Reshaping a nanobody against ribosome-binding factor A

The starting design is a nanobody set against the strands and a loop of its target, ribosome-binding factor A from Candidatus Mycoplasma haemohominis. The structures and outcomes described here are predictions from a structural model, plausible but not verified by experiment.

Target: MFYESIEAKRHVKKLHNLLLKSFHEDLEDPLFKRITINHLRLNRTKTIATVYLDLGSIKDTKRKNLVLKKINKLNNLFRNSLSSSLDKYRIPFFRFEEDKVFAKGQKVEQLINLDLSNGEGN

Starting design: EVQLQASGGGLVQPGGSLRLSCAASGITVRDYYMSWYRQAPGKQREVVATIIDDDLKPYQDSVEGRFTISRDMAKNTVYLQMNSLKPEDTAVYFCNADREDPDDPAYWGQGTQVTVSS

Co-folded model of the target and the binder:
């Protein structure tokens, strides 16, 4: 059990680093260079990686959805780019999502900071 | 008890078509990533296609445009429509159900043989 968790973490770390590299090197659209990967998770069979993106640079929800749709259609571009560097690890299909937990946490933190500023200063 | 019953394999000539079926019981196919895998002799099992959701059904590069994965919620069944079959598609095909829940194992169906030969 713990051994499987450690190996899964190594697989995730390798995928994360390589996918970031692919975002910088294999995509021509400057918009994708402003997107960061917060974390990713593998399913049990290691055939699907769910990739949680920070889309904070994109303010419009409709634009976020269009970007996600475009990125999700690039599965084989990413898989082909990573194939030479994932020697012993399986190359998963990717599901790209906005990291809504991260976005929600930032909103809560900002609301708390506004309350503290209003209560203290004025 | 979870069971995945794969069927629909057979012998077909190059350029032909087959439709594989995976009938599930003990789980609801909507709740799982449903996939088809294949394993050719002497090779490792590889993922062919997956239903991640209704709008995201990625395919292995070698089958994209020829194979279509789909599901029928009323029959709790997943399908793989295989068109324009080639000899390199010859393999045992397996259906799989998986999700990100540490208390819920991945489930595998029995394989169904697909042979593409003249």
């Amino acid at each position: 059990m713990f051994y499987e968790s450690i190996e899964a973490k190594r697989h995730v770390k390798k995928l994360h680093n390589l996918l970031l590299k692919s975002f910088h090197e294999d995509l021509e659209d400057p918009l994708f260079k402003r997107i960061t990967i917060n974390h990713l998770r593998l399913n049990r069979t290691k055939t699907i990686a769910t990739v949680y993106l920070d889309l904070g640079s994109i303010k419009d929800t409709k634009r976020k959805n269009l970007v996600l749709k475009k990125i999700n259609k690039l599965n084989n571009l990413f898989r082909n780019s990573l194939s030479s560097s994932l020697d012993k690890y399986r190359i998963p299909f990717f599901r790209f999502e906005e990291d809504k937990v991260f976005a929600k946490g930032q909103k809560v933190e900002q609301l708390i900071n506004l309350d503290l500023s209003n209560g203290e200063g004025n | 008890e979870v069971q995945l019953q794969a069927s629909g394999g057979g012998l077909v000539q190059p350029g032909g078509s087959l439709r594989l079926s995976c009938a599930a019981s003990g789980i609801t196919v909507r709740d799982y990533y449903m996939s088809w895998y294949r394993q050719a002799p002497g090779k490792q099992r590889e993922v062919v296609a997956t239903i991640i959701d209704d709008d995201l059904k990625p395919y292995q590069d070698s089958v994209e445009g020829r194979f279509t994965i789909s599901r029928d919620m009323a029959k709790n069944t997943v399908y793989l429509q295989m068109n324009s079959l080639k000899p390199e598609d010859t393999a045992v095909y397996f259906c799989n159900a998986d999700r990100e829940d540490p208390d819920d194992p991945a489930y595998w169906g029995q394989g169904t043989q697909v042979t593409v030969s003249s």

Residues are numbered sequentially along each chain, not by an antibody scheme. The binder's CDR3 loop meets the target from Arg41 to Thr45, while CDR1 and CDR2 rest on the target's Ile48, Phe93 and Arg95. Each variant is built on and compared with the working design, the best so far. All edits are to the binder.

Does predicted binding survive Y33I/D98Y intact? Tyr33 in CDR1 rests on the target's Ile48, and Asp98 in CDR3 hydrogen-bonds to its Asn43, Arg44 and Thr45.

Result: No, predicted binding weakens, and the model cannot place the variant reliably. A bulky ring may be a poor substitute for a carboxylate at this polar loop, though Ile33 could also be responsible.

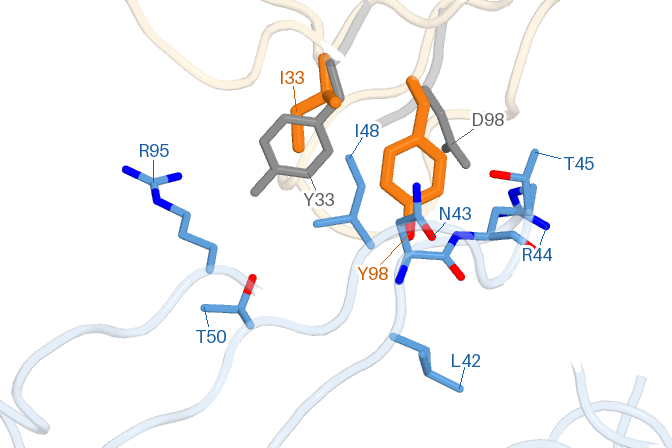
Y33I/D98Y laid onto the earlier pose near target Asn43, Thr45 and Ile48, with old side chains gray, new ones orange and target residues blue. In every panel, a dashed line is a polar contact in that particular model; a bond that most other predictions lack is treated as absent in the text.

Is L56A/N96K predicted to improve, impair or maintain binding? Leu56 in CDR2 lies against the target's Asn72 and Arg95, while Asn96 in CDR3 only grazes its Thr45.

Result: It is predicted to impair binding, leaving the pose uncertain. Alanine may be too short to fill leucine's place, or lysine may be unwelcome near a positively charged loop.

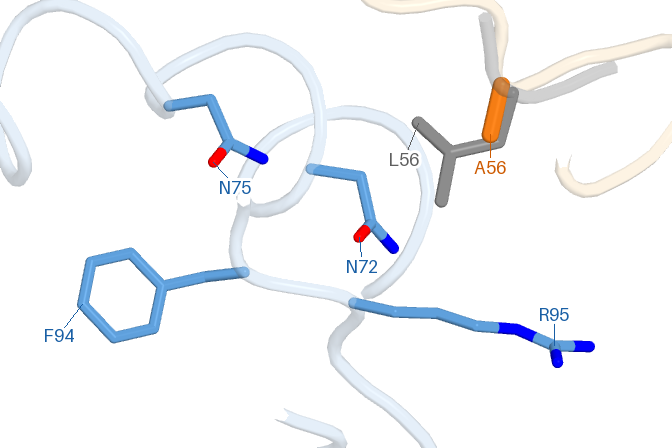
L56A beside target Asn72 and Arg95.

How would Y59L/E100L change the interaction? Tyr59 in CDR2 bonds through its backbone to the target's Asn76. Glu100 in CDR3 forms a salt bridge with the target's Arg41 and a hydrogen bond with its Thr50.

Result: It would be expected to weaken it, and no dependable pose emerges. Leucine cannot make glutamate's polar bonds, but the two edits cannot be judged separately.

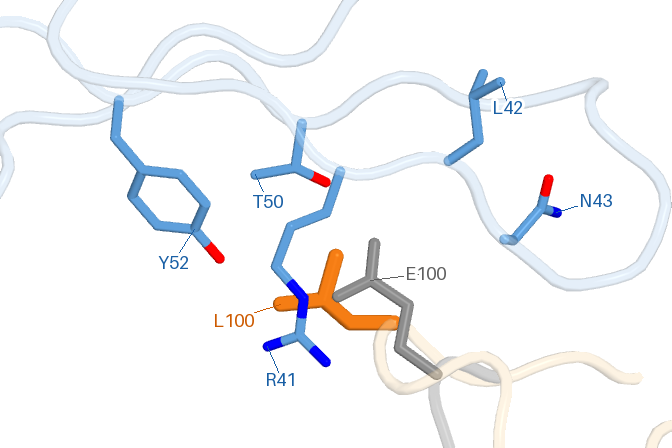
E100L beside target Arg41 and Thr50.

What is the binding outcome of D98E/E100P? Asp98 holds the target's Asn43 to Thr45 loop, and Glu100 pairs with its Arg41.

Result: A large predicted improvement, and this becomes the working design. Glu98 keeps hydrogen bonds to the loop, Pro100 rests on the target's Thr50, and the binder's Tyr33 gains a hydrogen bond to that threonine. Some framework contacts are lost. Glu100's salt bridge appears dispensable, with the binder's Asp101 now pairing with Arg41. Proline may stiffen CDR3 in a useful shape, though either edit could supply the gain.

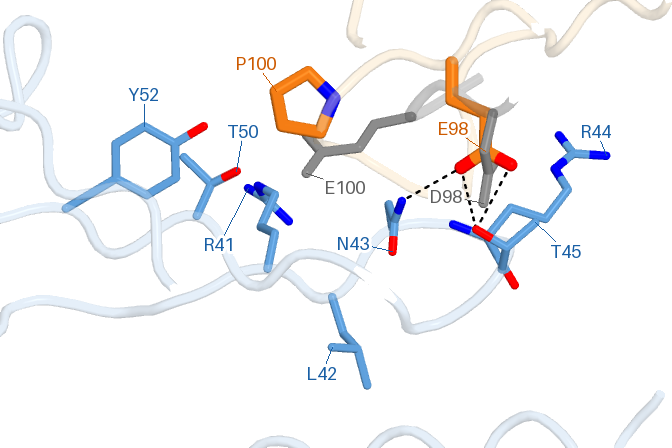
D98E/E100P beside target Arg41, Asn43, Thr45 and Thr50.

Does predicted binding survive I52L/E98A intact? Ile52 in CDR2 touches the target's Ile48 and Arg95, and Glu98 bonds to its Asn43 to Thr45 loop.

Result: No, predicted binding falls sharply, with no credible pose. Alanine removes the hydrogen-bonding carboxylate, a plausible cause, although leucine's different branching may also matter.

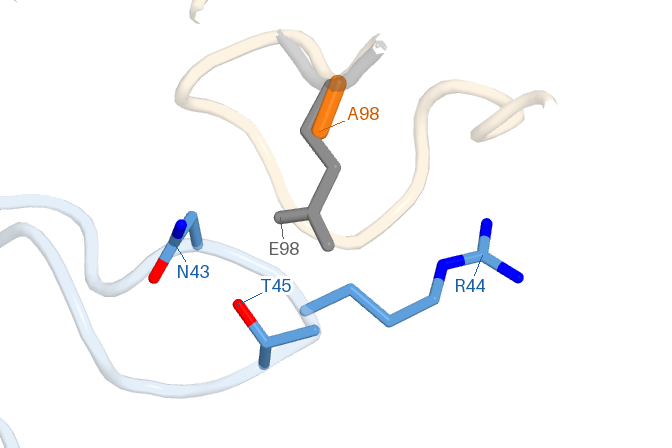
E98A laid onto the earlier pose near target Asn43, Arg44 and Thr45.

Is Y33W/P102Y predicted to improve, impair or maintain binding? Tyr33 contacts the target's Ile48 and Thr50, and Pro102 in CDR3 lies against its Arg44 with a backbone hydrogen bond.

Result: It is predicted to impair binding severely, and the placement becomes doubtful. Both edits add bulk, and tryptophan lacks the hydroxyl that probably bonds to Thr50.

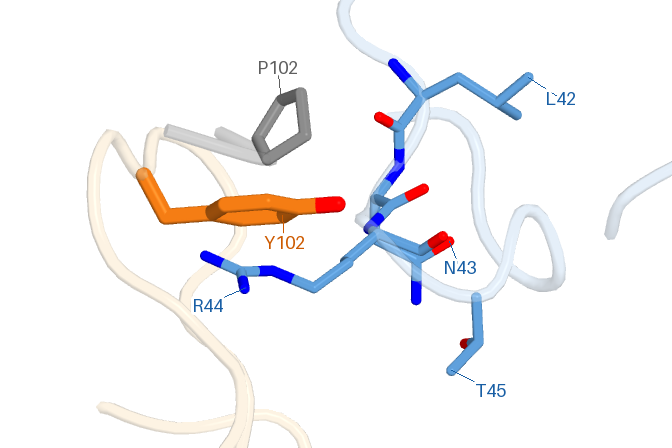
P102Y laid onto the earlier pose near target Leu42 to Thr45.

How would Y33M/D101T change the interaction? Tyr33 hydrogen-bonds to the target's Thr50, and Asp101 in CDR3 forms a salt bridge with its Arg41.

Result: It would be expected to weaken it greatly, leaving no reliable pose. Losing either the aromatic ring with its hydroxyl or the negative charge could explain this.

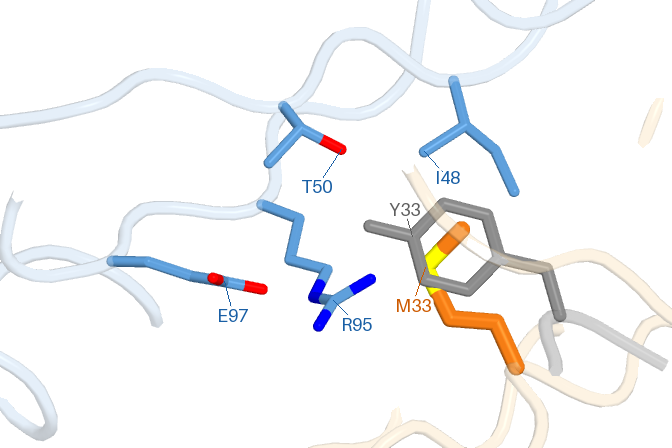
Y33M beside target Ile48, Thr50 and Arg95.

What is the binding outcome of K57I/P102Y? Lys57 in CDR2 has no lasting contact, and Pro102 touches the target's Arg44.

Result: A predicted improvement, and both edits join the working design. Ile57 meets the target's Phe93. Tyr102 reaches the target's helix at Glu4, Ser5 and Ala8, lies along its Asn43, Arg44 and Lys46, and bonds backbone to backbone with its Leu42. Pro100 leaves the target's Thr50. The added surface probably helps, as may the backbone NH that proline lacks. In hindsight, Y33W looks the likelier problem in Y33W/P102Y.

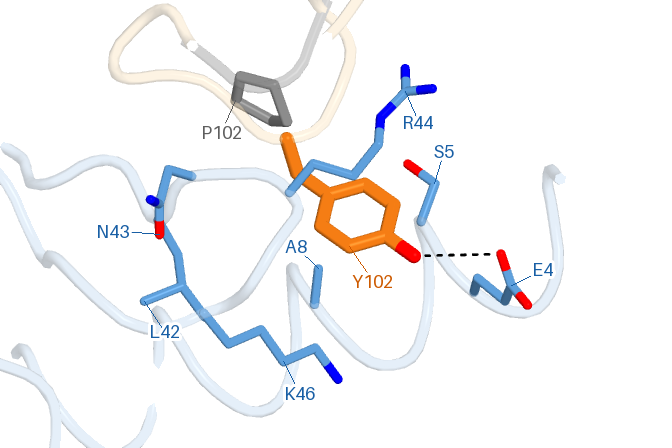
P102Y among target Glu4, Ser5, Ala8, Leu42 and Arg44.

Does predicted binding survive D55E/Y102R intact? Asp55 in CDR2 forms a salt bridge with the target's Arg95, and Tyr102 sits between its helix and loop.

Result: No, predicted binding drops steeply and the pose is unresolved. Arginine may be repelled by the target's Arg44 and Lys46, and the longer Glu55 may misplace its charge.

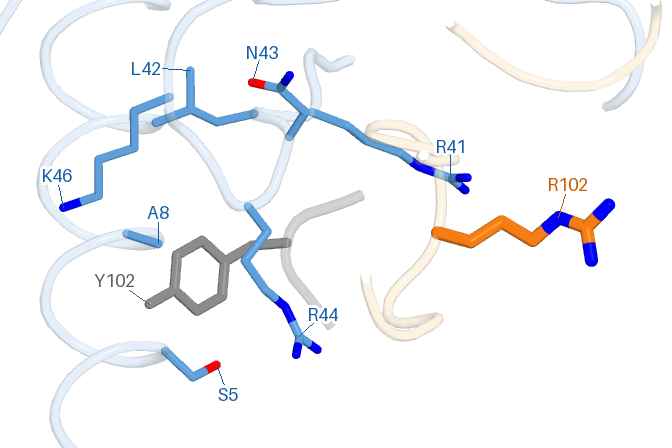
Y102R laid onto the earlier pose near target Ala8, Arg44 and Lys46.

Is T50Y/Y59G predicted to improve, impair or maintain binding? In CDR2, the binder's Thr50 touches the target's Ile48, and Tyr59 now rests on the target's Thr47.

Result: It is predicted to impair binding. Tyr50 spreads across the target's Thr47, Ile48 and Phe93, while Gly59 loses contact. The wider packing may not repay the lost ring and glycine's looser backbone.

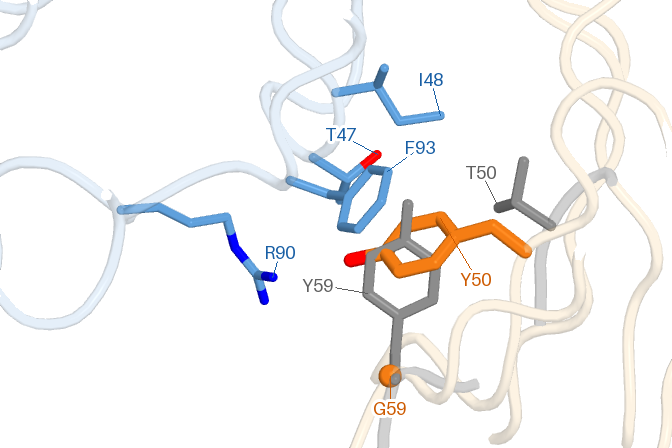
T50Y/Y59G beside target Thr47, Ile48 and Phe93.

How would D55T/D101N change the interaction? Asp55 and Asp101 form salt bridges with the target's Arg95 and Arg41, respectively.

Result: It would be expected to weaken it greatly. Thr55 loses touch with the target, and Asn101 stays against Arg41 without a charge. Giving up both bridges together is the likely cost.

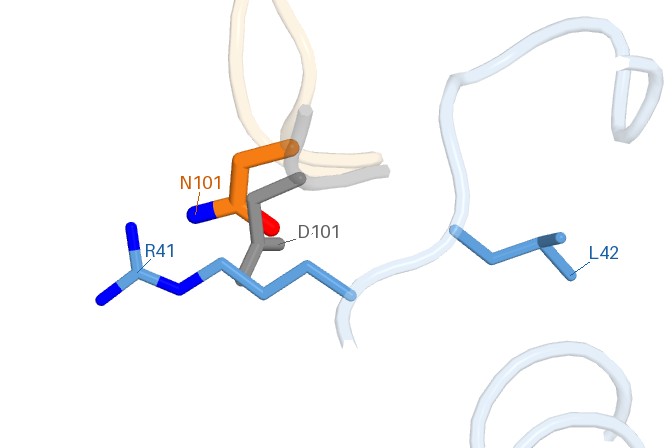
D101N beside target Arg41 and Leu42.

What is the binding outcome of D101Q/D103Q? Asp101 pairs with the target's Arg41, and Asp103 in CDR3 hydrogen-bonds to its Ser5.

Result: A large predicted reduction, without a trustworthy pose. Longer, neutral side chains may suit this positively charged patch less well than aspartates.

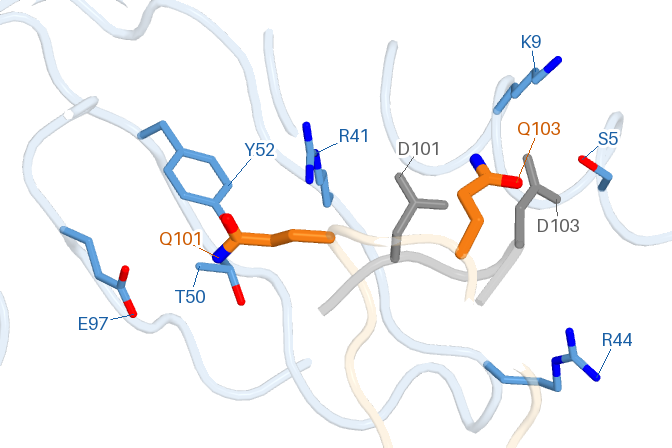
D101Q/D103Q laid onto the earlier pose near target Ser5, Lys9, Arg41 and Arg44.

Does predicted binding survive D55S/D103E intact? Asp55 pairs with the target's Arg95, and Asp103 bonds to its Ser5.

Result: No, predicted binding is much weaker, and the model settles on no clear placement. Serine gives up a salt bridge, while glutamate keeps its charge but may overreach Ser5.

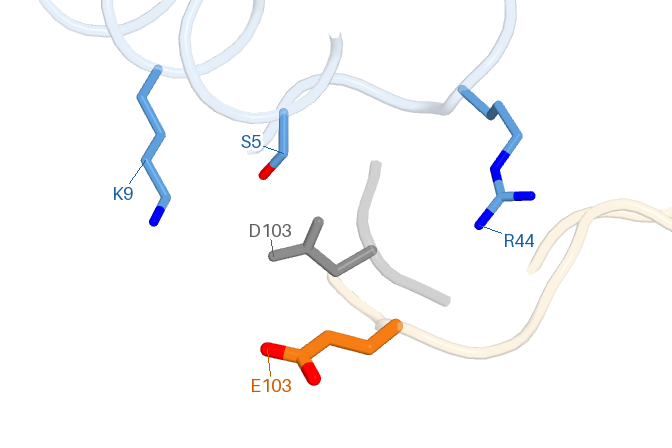
D103E laid onto the earlier pose near target Ser5, Lys9 and Arg44.

Is D101G/D104Y predicted to improve, impair or maintain binding? Asp101 pairs with the target's Arg41, and Asp104 in CDR3 bonds through its backbone to the target's Arg44.

Result: It is predicted to maintain binding, and the working design stays as it is. Gly101 only brushes the target from Arg41 to Arg44, and Tyr104 keeps the backbone bond. Pro100 and Tyr102 shift some contacts. The Arg41 salt bridge thus seems optional here, perhaps because glycine lets CDR3 adjust or Tyr104 compensates.

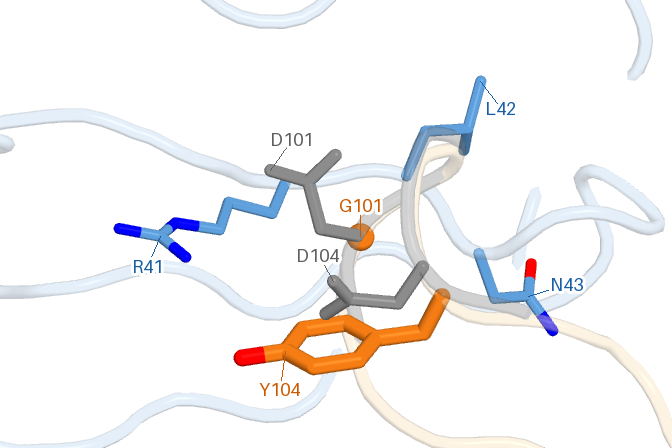
D101G/D104Y with target Arg41, Leu42 and Asn43.

How would I52E/E98Y change the interaction? Ile52 lies against the target's Ile48 and Arg95, and Glu98 bonds to its Asn43 to Thr45 loop.

Result: It would be expected to weaken it greatly, and the pose is unreliable. A charge against greasy Ile48 and a ring in the carboxylate's place are both plausible mismatches.

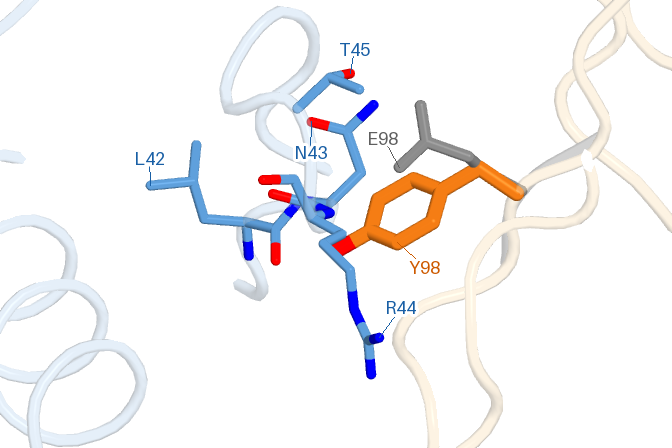
E98Y laid onto the earlier pose near target Leu42 to Thr45.

What is the binding outcome of I52Q/E98Y? The same contacts are involved, Ile52 with the target's strands and Glu98 with its loop.

Result: A large predicted reduction, again with no convincing pose. A neutral residue at 52 brings no rescue, so Tyr98, the loss of isoleucine, or both may be responsible.

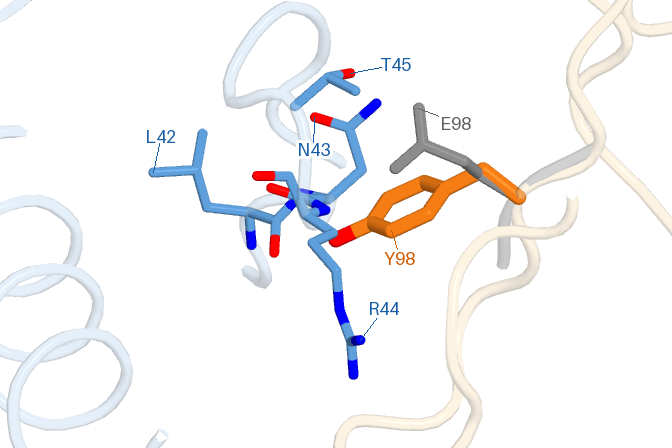
E98Y laid onto the earlier pose beside target Asn43, Arg44 and Thr45.

Does predicted binding survive I57N/Y102D intact? Ile57 touches the target's Phe93, and Tyr102 spans its helix and loop.

Result: No, predicted binding falls a long way, leaving the placement uncertain. Both edits trade packing surface for small polar groups. Neither charge tried at 102 has fared well, which suggests the ring matters, although each came with another edit.

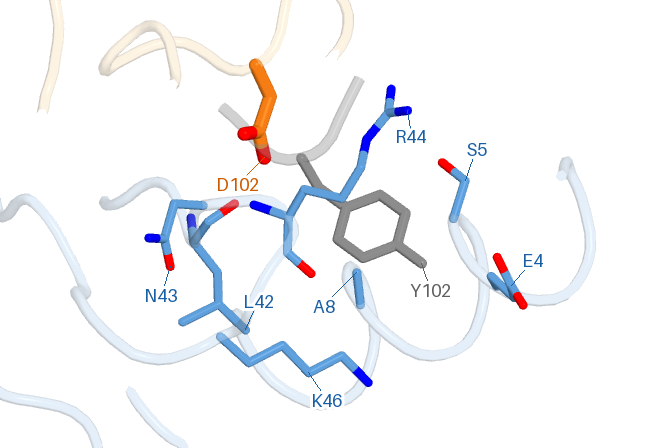
Y102D laid onto the earlier pose near target Glu4, Ala8, Arg44 and Lys46.

Is R30S/D53T predicted to improve, impair or maintain binding? Arg30 in CDR1 has no regular contact. Asp53 in CDR2 forms a salt bridge with the target's Arg95 and sits close to its Glu97.

Result: It is predicted to improve binding, and both edits enter the working design. Thr53 rests against Arg95, and the binder's Tyr33 gains a hydrogen bond to that arginine. Relief from repulsion by Glu97 may outweigh the lost bridge. Ser30 makes no lasting contact, but an indirect effect remains possible.

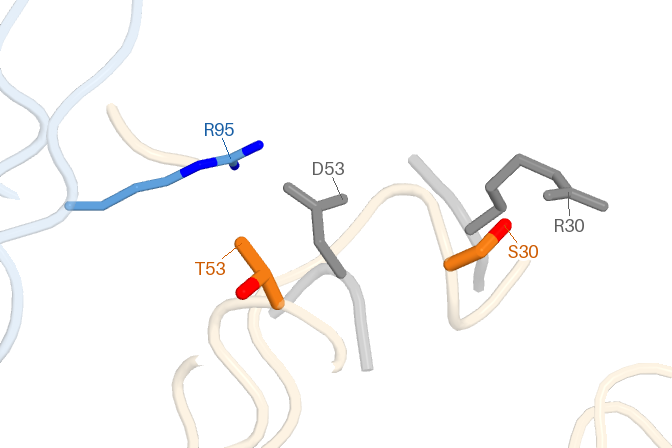
R30S/D53T with target Arg95.

How would L56A/D101I change the interaction? Leu56 lies against the target's Asn72 and Arg95, and Asp101 pairs with its Arg41.

Result: It would be expected to weaken it greatly, with no dependable pose. Alanine probably leaves a gap, and branched, greasy isoleucine may suit position 101 less well than aspartate or glycine.

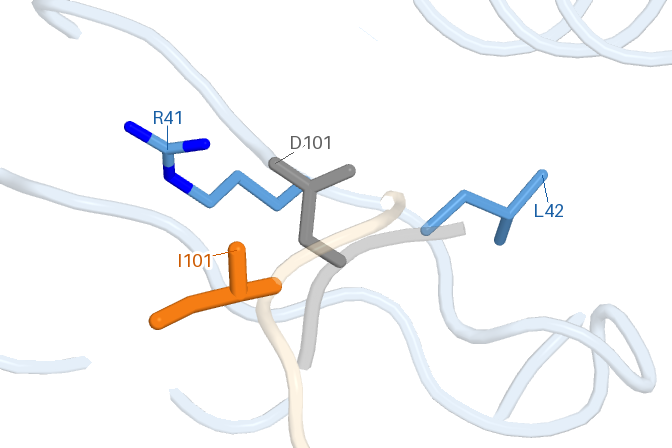
D101I beside target Arg41 and Leu42.

The best design overall carries R30S/D53T/K57I/D98E/E100P/P102Y. It is predicted to bind far better than the starting design, with a confidently modelled interface.

Final design: EVQLQASGGGLVQPGGSLRLSCAASGITVSDYYMSWYRQAPGKQREVVATIITDDLIPYQDSVEGRFTISRDMAKNTVYLQMNSLKPEDTAVYFCNAERPDYDDPAYWGQGTQVTVSS

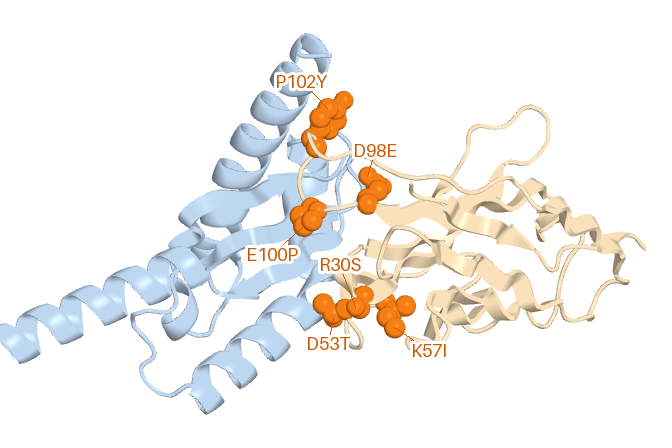
The final complex, target pale blue and binder pale orange, with side chains changed from the start as orange spheres.

Because the edits came in pairs, preferences at single positions are inferences. At the target's Arg41 to Lys46 stretch, the predictions favor a CDR3 with a carboxylate at 98, proline at 100 and tyrosine at 102 reaching the neighboring helix. Aspartates at 101 and 103 suit the target's Arg41 and Ser5, though glycine at 101 is tolerated alongside Tyr104.

Across the target's Ile48, Phe93 and Arg95, they favor the binder's Tyr33 for packing and hydrogen bonds, greasy Ile52 and Leu56, and a neutral threonine at 53. Asp55 and Ile57 seem worth keeping, though neither is among the final modelled contacts. The predictions argue against replacing Tyr33, removing the acid at 98, putting a charge at 102, making 52 polar, shrinking 56, or placing an acid beside the target's Glu97.